The target is a polyketide cyclase from Archangiaceae: MTDTALDPLSLPLQPTAPGSSVRRFTKTFPTKLPPEVLWTEFTRTLSDSREGLLWANNISWIHALNGPLREGTVLAERMEPTGAVLHYRLMEFSPPKQLRYASLQGHPLAASATVSIEASEGKATLLWQGEYFGSEAQLLGLDRVHAAFFSQFATRLQQLEAAR

The starting design is an 80-residue helical minibinder: SIEEAITMLSLESFVLFLLDNALFVLQEAEDAGEDPSDEDIDFLDLIIDDAEETLRRVKNPRLARRLRRIFYYQIAKHLR

Structure prediction before any mutation:
């Protein structure tokens, strides 16, 4: 076992284990922000969540390992409090409108999600849709962690709106 | 081998992920000023079962002992 054997840039996608249960989610975040502002802040946050506003620091930190963001970029998410590191690859990157990611081997779950931004009358709505496959215990835990994360995400969006 | 390294990384990450989920649930109860519910305890039992199954697959005995120690110490600490 060596550091070179753990290159996350080369990891294959995490396969769905036989017998997995599934969790699907759809979260919708209407904002008063222009779509290009929301896209810029969201992608800045994915590039390094310590440089951006839109990530729940008490649950996880995220950053790009090989930026700038593009199709093929690998994201590392560090989970709190244990510091477990999970990896995702951007499977689609279509600025300023949509991105999609999927988990890489080393992640305990086969997971994917799409984040898209729709605009109406100059105001952006962020849509976050995804699915996770795993054991029932993992998915029940995920329900609670996701609820907290998305609650904080909504709060941070409100803060971003207020600062403009 | 590369496959073995990825497997070991997966197993360690899986145990720590399970621990993070358990600690999150326990912290929610503590923040509410409540003992964990019967449902929370049932969830913890499922988490422990998954963690033990995963730990049996960890080939490095020093790593398995360390992960098991961390796992149970942190959970026991929150149940007091």
């Amino acid at each position: 076992m060596t550091d070179t054997a753990l290159d996350p840039l080369s990891l294959p996608l995490q396969p769905t284990a036989p017998g997995s249960s599934v969790r699907r989610f759809t979260k919708t975040f209407p904002t008063k922000l222009p779509p290009e502002v929301l896209w810029t802040e969201f992608t800045r946050t994915l590039s390094d969540s310590r440089e951006g506003l839109l990530w729940a620091n008490n649950i996880s930190w995220i950053h790009a390992l090989n930026g700038p963001l593009r199709e093929g970029t690998v994201l590392a998410e560090r989970m709190e409090p244990t510091g477990a590191v999970l990896h995702y690859r951007l499977m689609e990157f279509s600025p300023p409108k949509q991105l999609r990611y999927a988990s890489l081997q080393g992640h305990p779950l086969a997971a994917s999600a799409t984040v898209s931004i729709e605009a109406s009358e100059g105001k952006a709505t962020l849509l976050w849709q995804g699915e996770y496959f795993g054991s029932e215990a993992q998915l029940l835990g995920l329900d609670r962690v996701h609820a907290a994360f998305f609650s904080q995400f909504a709060t941070r969006l409100q803060q971003l709106e207020a600062a403009r | 081998s590369i496959e073995e390294a990825i497997t070991m990384l997966s197993l360690e990450s899986f145990v720590l992920f399970l621990l993070d989920n358990a600690l999150f649930v326990l912290q929610e109860a503590e923040d509410a000023g409540e003992d964990p519910s019967d449902e929370d305890i049932d969830f913890l039992d499922l988490i422990i079962d998954d963690a033990e199954e995963t730990l049996r697959r960890v080939k490095n005995p020093r790593l398995a002992r360390r992960l098991r120690r961390i796992f149970y110490y942190q959970i026991a600490k929150h149940l007091r």

The site combines a target helix with several loops. The binder's first helix runs past the target's N-terminal segment, its G106 to L109 loop and its P81 and T82 loop, and also meets the target helix spanning A137 to A148. The binder's second helix lies along that same target helix and reaches nearby S135. All structures and binding outcomes here are computed, not measured. Each variant is compared with the parent sequence, meaning the best design up to that point.

## F14K

Carrying F14K, the binder is greatly improved in predicted binding. The phenylalanine on the first helix rests against target P108 and Q138, while lysine keeps only Q138. Nearby, binder S13 reaches target P108, and binder L18 takes over from I47 at target A137. Removing a rigid ring may let the helix settle better. The swap is kept.

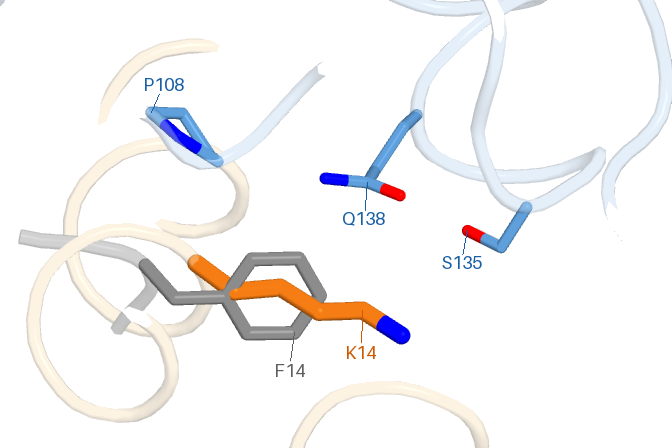
F14K beside target P108, S135 and Q138, with the old side chain gray, the new one orange and target residues blue. Only one of the repeated predictions is pictured each time, with dashes for its possible hydrogen bonds; some don't hold up in repeat predictions, and the text doesn't count them.

## S10T

With S10T, the complex is expected to be more stable. Threonine preserves serine's hydrogen bond to the backbone of target G106 and adds packing there, plausibly through its extra methyl group. Binder K14 also replaces S13 against target P108. The parent sequence now includes S10T.

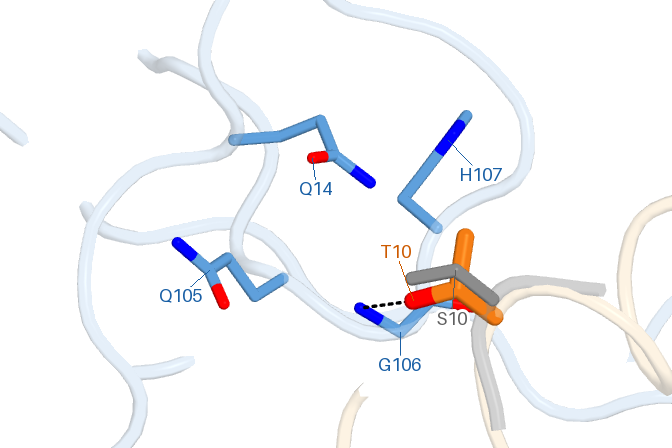
S10T with target Q14, Q105, G106 and H107.

## K14L

For predicted binding, K14L is harmful. Lysine now touches target P108, whereas leucine touches P108 and Q138, as phenylalanine did. Binder D50 gains a hydrogen bond to target Q138, but binder L18 leaves target A137. A bulky, greasy group here may disturb its neighbours, and lysine stays.

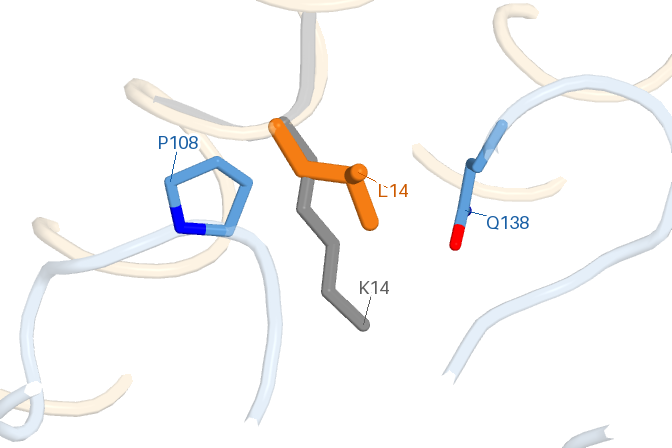
K14L next to target P108 and Q138.

## E4D

Swap in E4D and the design is predicted to bind much like the parent sequence. Neither acid makes lasting contact from this early position on the first helix, which probably explains why shortening it matters little. E4 stays.

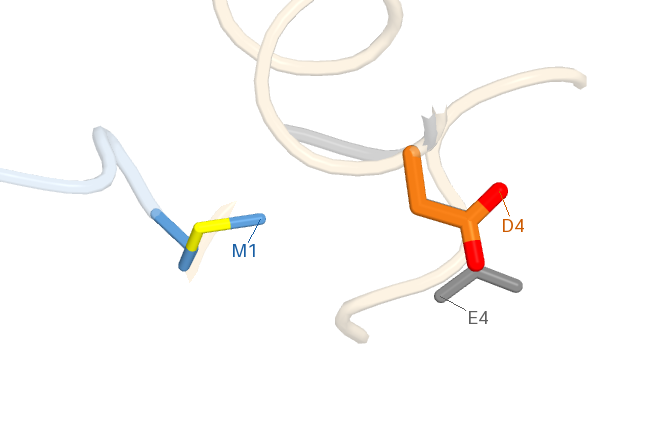
E4D shown with target M1.

## K14T

Carrying K14T, the binder is expected to attach about as firmly as before. Threonine holds the contact with target P108, and binder I6 picks up target P12. A positive charge therefore seems unnecessary at position 14, though the parent sequence keeps lysine.

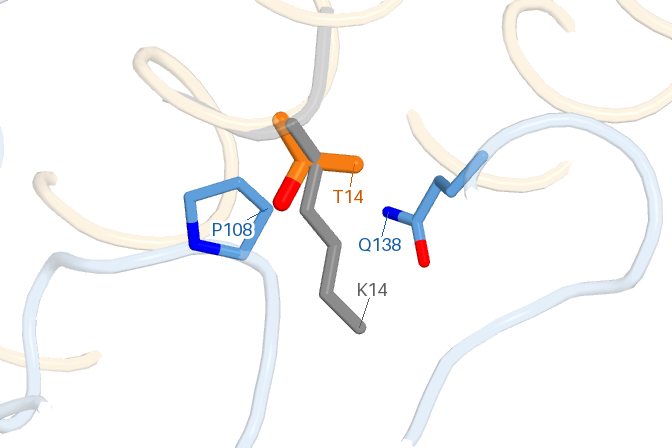
K14T near target P108 and Q138.

## V25W

V25W appears inconsequential for modelled binding. Valine touches target R144, while tryptophan also covers L140 and G141 and hydrogen bonds to the G141 backbone. Other contacts form too, including a salt bridge from binder E39 to target R144. The contacts do not explain why this broader interface brings no gain. The swap is dropped.

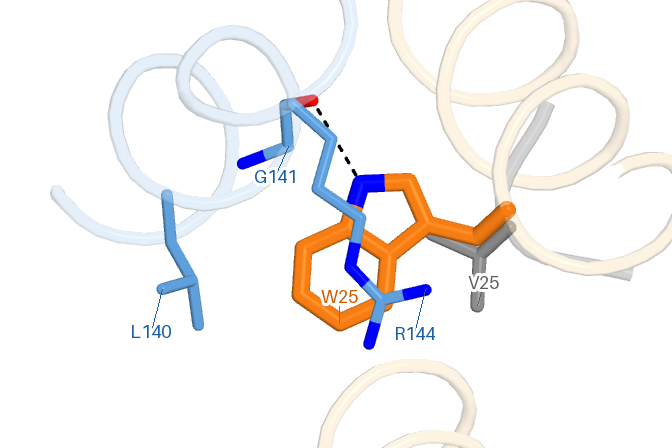
V25W with target L140, G141 and R144.

## D50I

With D50I, the binder is severely impaired in predicted binding. On the second helix, aspartate hydrogen bonds to target S135 and touches A137. Isoleucine keeps the A137 contact but has no polar group for the serine. Binder L18 also loses target A137 and Q138. These losses apparently outweigh a new hydrogen bond from binder K14 to the target P108 backbone, so D50 remains.

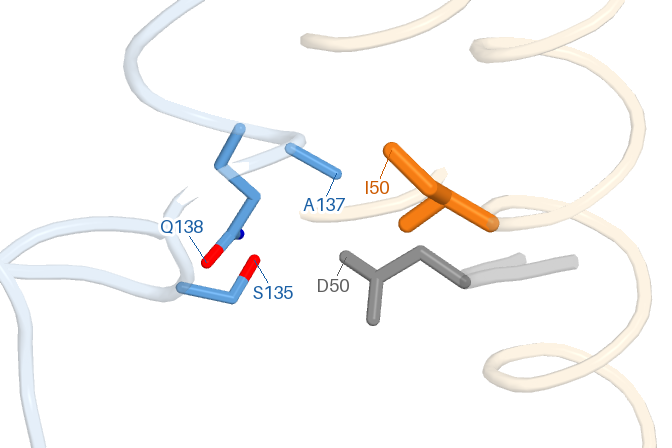
D50I beside target S135, A137 and Q138.

## I2L

If the binder acquires I2L, the modelled complex is about as stable as before. At the binder's tip, isoleucine only grazes target T2 and L6, and leucine just brushes L6. Little seems to be at stake here, and the swap is not kept.

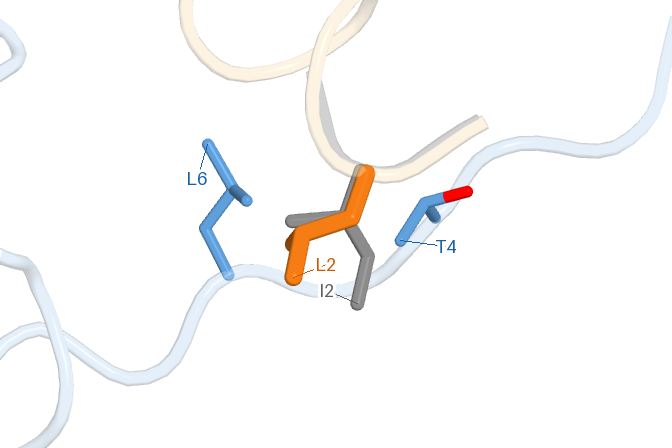
I2L with target T4 and L6.

## D20P

For predicted binding, D20P is very harmful. Aspartate hydrogen bonds to the side chain and backbone of target T82. Proline lies against P81 and T82 without those bonds, and binder T10 loses its packing against target G106. The missing bonds are a likely cause, although proline may also distort the first helix. D20 stays.

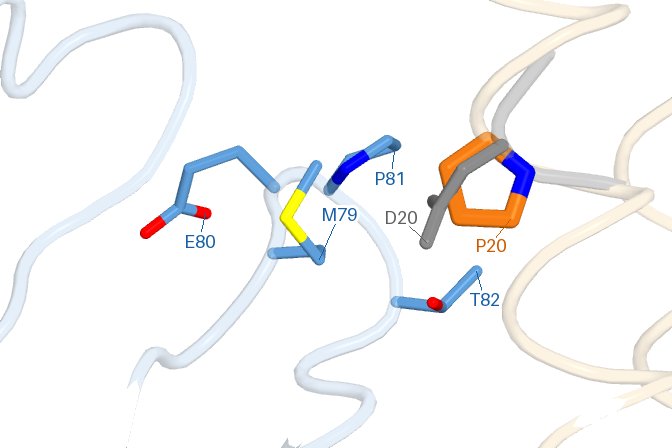
D20P near target M79, E80, P81 and T82.

## A5V

Swap in A5V and computed binding ends up level with the parent sequence. Both side chains meet target L6 in the N-terminal segment, and valine's extra bulk finds no new partner. Alanine is retained.

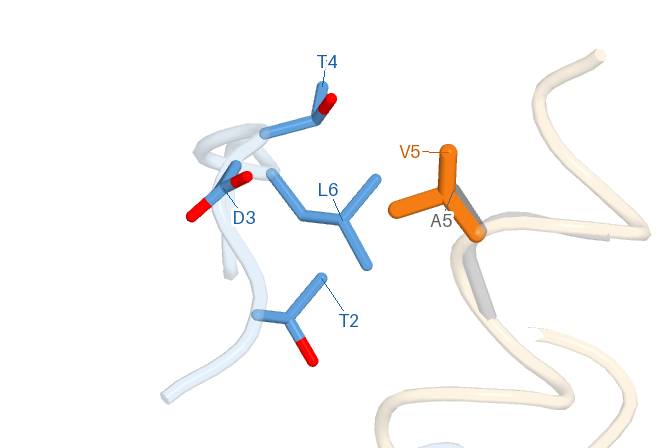
A5V alongside target T2, D3, T4 and L6.

## K14R+D20Q+D50Q

Carrying K14R+D20Q+D50Q, the binder is predicted to attach less firmly. Arginine adds a hydrogen bond to the target P108 backbone. Binder Q20 reaches target M79 and still bonds to the T82 side chain, but no longer to its backbone. Binder Q50 touches target S135 without bonding to it. Glutamine may be too long for the aspartates' roles, but the blame cannot be assigned to one swap. None is kept.

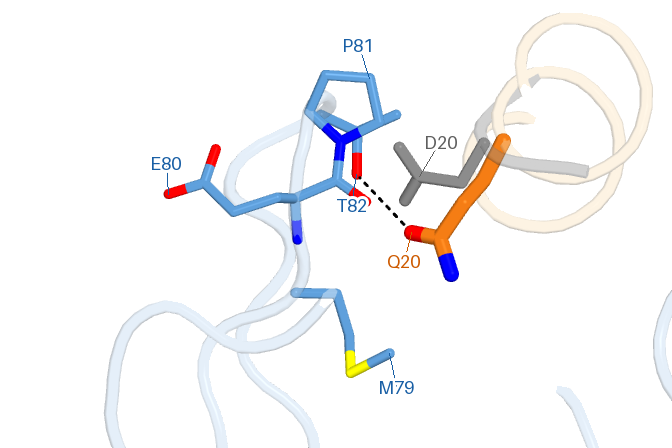
D20Q with target M79, E80, P81 and T82.

## L18H+L19A+L23N

L18H+L19A+L23N appears beneficial to predicted binding. Histidine keeps leucine's contacts with target A137 and Q138, asparagine stays against target P81, and alanine largely withdraws from target T82. Binder D20 now also meets target E80. Smaller or more polar neighbours might help it nestle into that loop, though no swap is tested alone. All three enter the parent sequence.

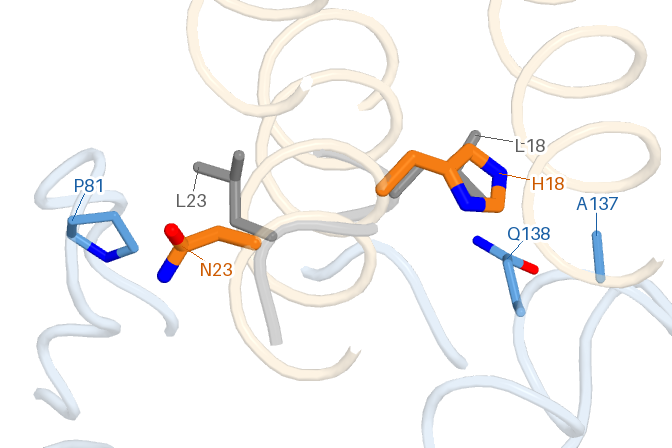
L18H and L23N with target P81, A137 and Q138.

## L46V

With L46V, the binder is essentially unchanged in predicted binding. Leucine on the second helix only skims target A137 and L140. Valine sits against A137, as binder I47 now does, but this extra packing seems to add little. L46 stays.

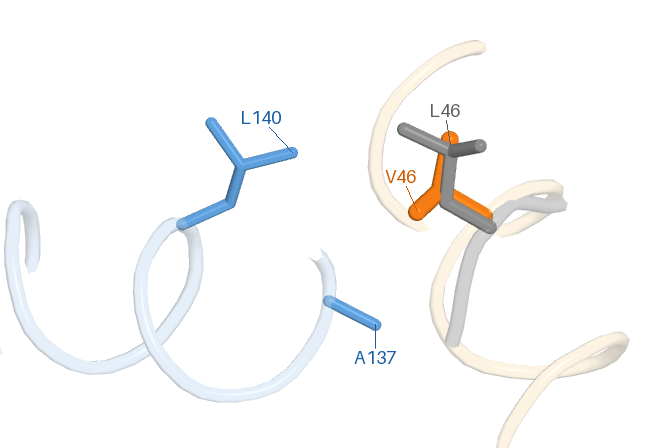
L46V beside target A137 and L140.

## L9S+A19L+N60Q

Once the binder acquires L9S+A19L+N60Q, the complex is expected to be less stable. Binder L9 leans on target L6 and G106, whereas serine hardly reaches G106. Leucine at 19 restores contact with target T82, and loop position 60 has no steady partner either way. Losing the hydrophobic contact with L6 is a plausible cause, but the returning leucine could contribute. The variant is dropped.

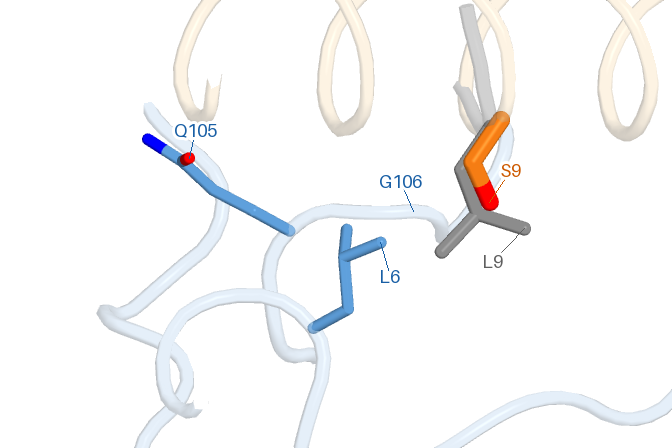
L9S near target L6, Q105 and G106.

## L16K+D20Y+N23I

For modelled binding, L16K+D20Y+N23I is highly damaging. Lysine keeps target A84 but loses T82, and isoleucine remains at target P81. Tyrosine gives up the T82 hydrogen bonds, instead bonding to target N58 and reaching V145. As with D20P, a lost grip on T82 may be responsible, although this variant cannot isolate it. The parent sequence stands.

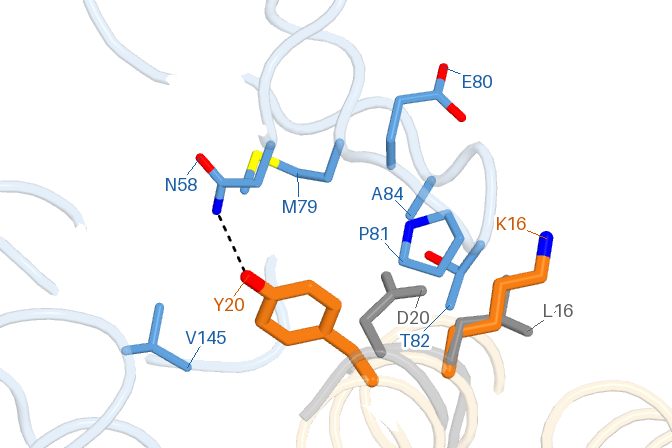
D20Y and L16K among target N58, M79, E80, P81, T82, A84 and V145.

## F17L+N60D+Q74H

Swap in F17L+N60D+Q74H and predicted binding stays about the same. Phenylalanine touches target P108, L109 and Q138, while leucine meets M79 and P108. On the third helix, position 74 moves from target T82 to P81, and position 60 still lacks a lasting contact. The ring at 17 seems dispensable, unless the swaps offset one another. None is carried forward.

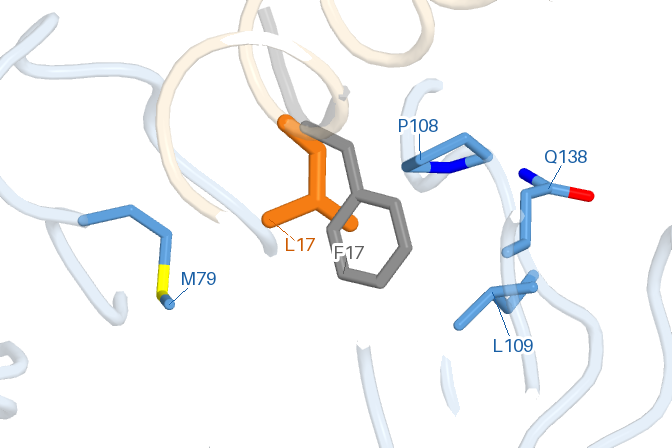
F17L with target M79, P108, L109 and Q138.

## K14M

Carrying K14M, the binder is expected to hold on with similar firmness. Methionine touches target P108 just as lysine does. Taken together, the single swaps here suggest that small or slender, flexible side chains fit better than the broader leucine and phenylalanine. Lysine remains.

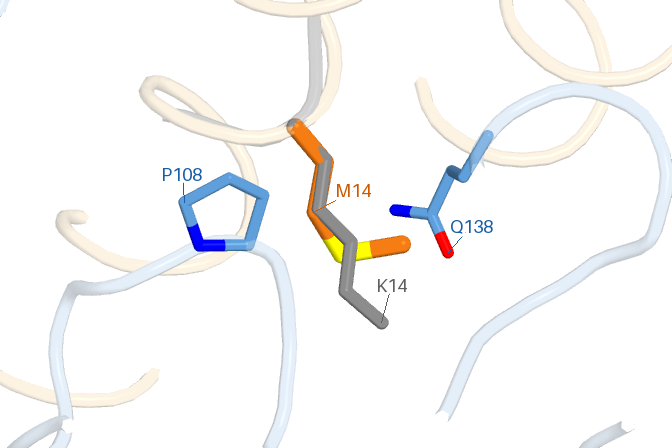
K14M beside target P108 and Q138.

## F43Y

F43Y appears to make little difference to computed binding. Either ring lies over target L140 and G141, where glycine's lack of a side chain leaves room for a flat group. The added hydroxyl finds no hydrogen bond to the target, though binder I47 gains target A137. F43 stays.

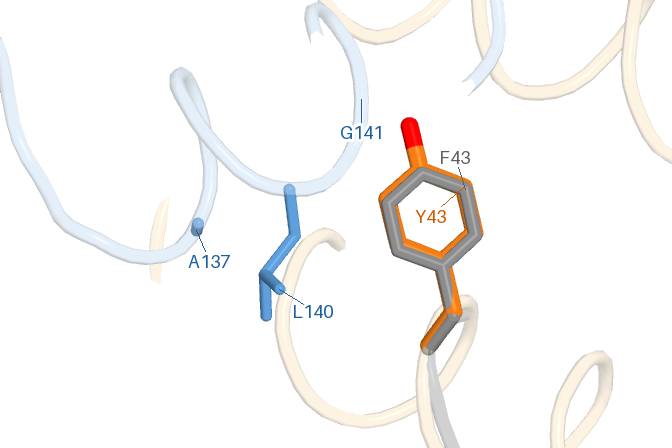
F43Y with target A137, L140 and G141.

## What this target wants

The best design overall carries S10T+F14K+L18H+L19A+L23N: SIEEAITMLTLESKVLFHADNANFVLQEAEDAGEDPSDEDIDFLDLIIDDAEETLRRVKNPRLARRLRRIFYYQIAKHLR

Its interface is modelled with confidence, and its predicted binding is far better than that of the starting design.

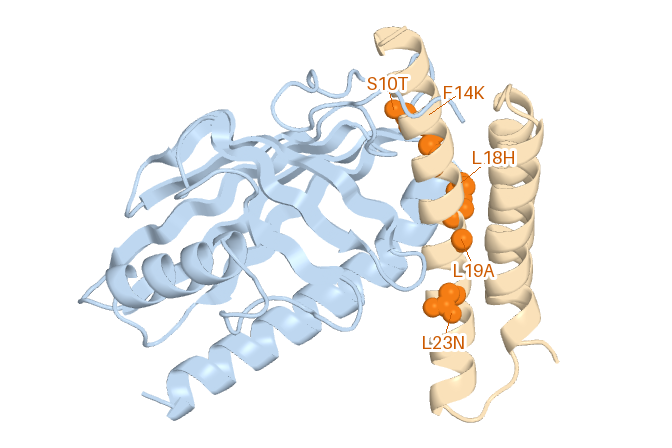
The final complex, with the target pale blue, the binder pale orange and side chains that differ from the start as orange spheres.

The predictions favor short polar side chains that hydrogen bond to the target's loops: aspartate at binder position 20 for target T82, aspartate at 50 for target S135, and threonine at 10 for the target G106 backbone. Beside target P108, position 14 does about equally well with lysine, threonine or methionine. Positions 18, 19 and 23 fare better as histidine, alanine and asparagine together than as leucines.

Around these, the best design keeps hydrophobic residues at 6, 9, 16, 17, 24 and 43, and salt bridges from binder E28 and D40 to target R144, although most of these are not tested individually.

The predictions argue against phenylalanine or leucine at 14, against giving up the hydrogen bonds at 20 and 50 and, less certainly, against serine at 9. Extra bulk at 5 or 25 brings no predicted benefit, even when it enlarges the interface.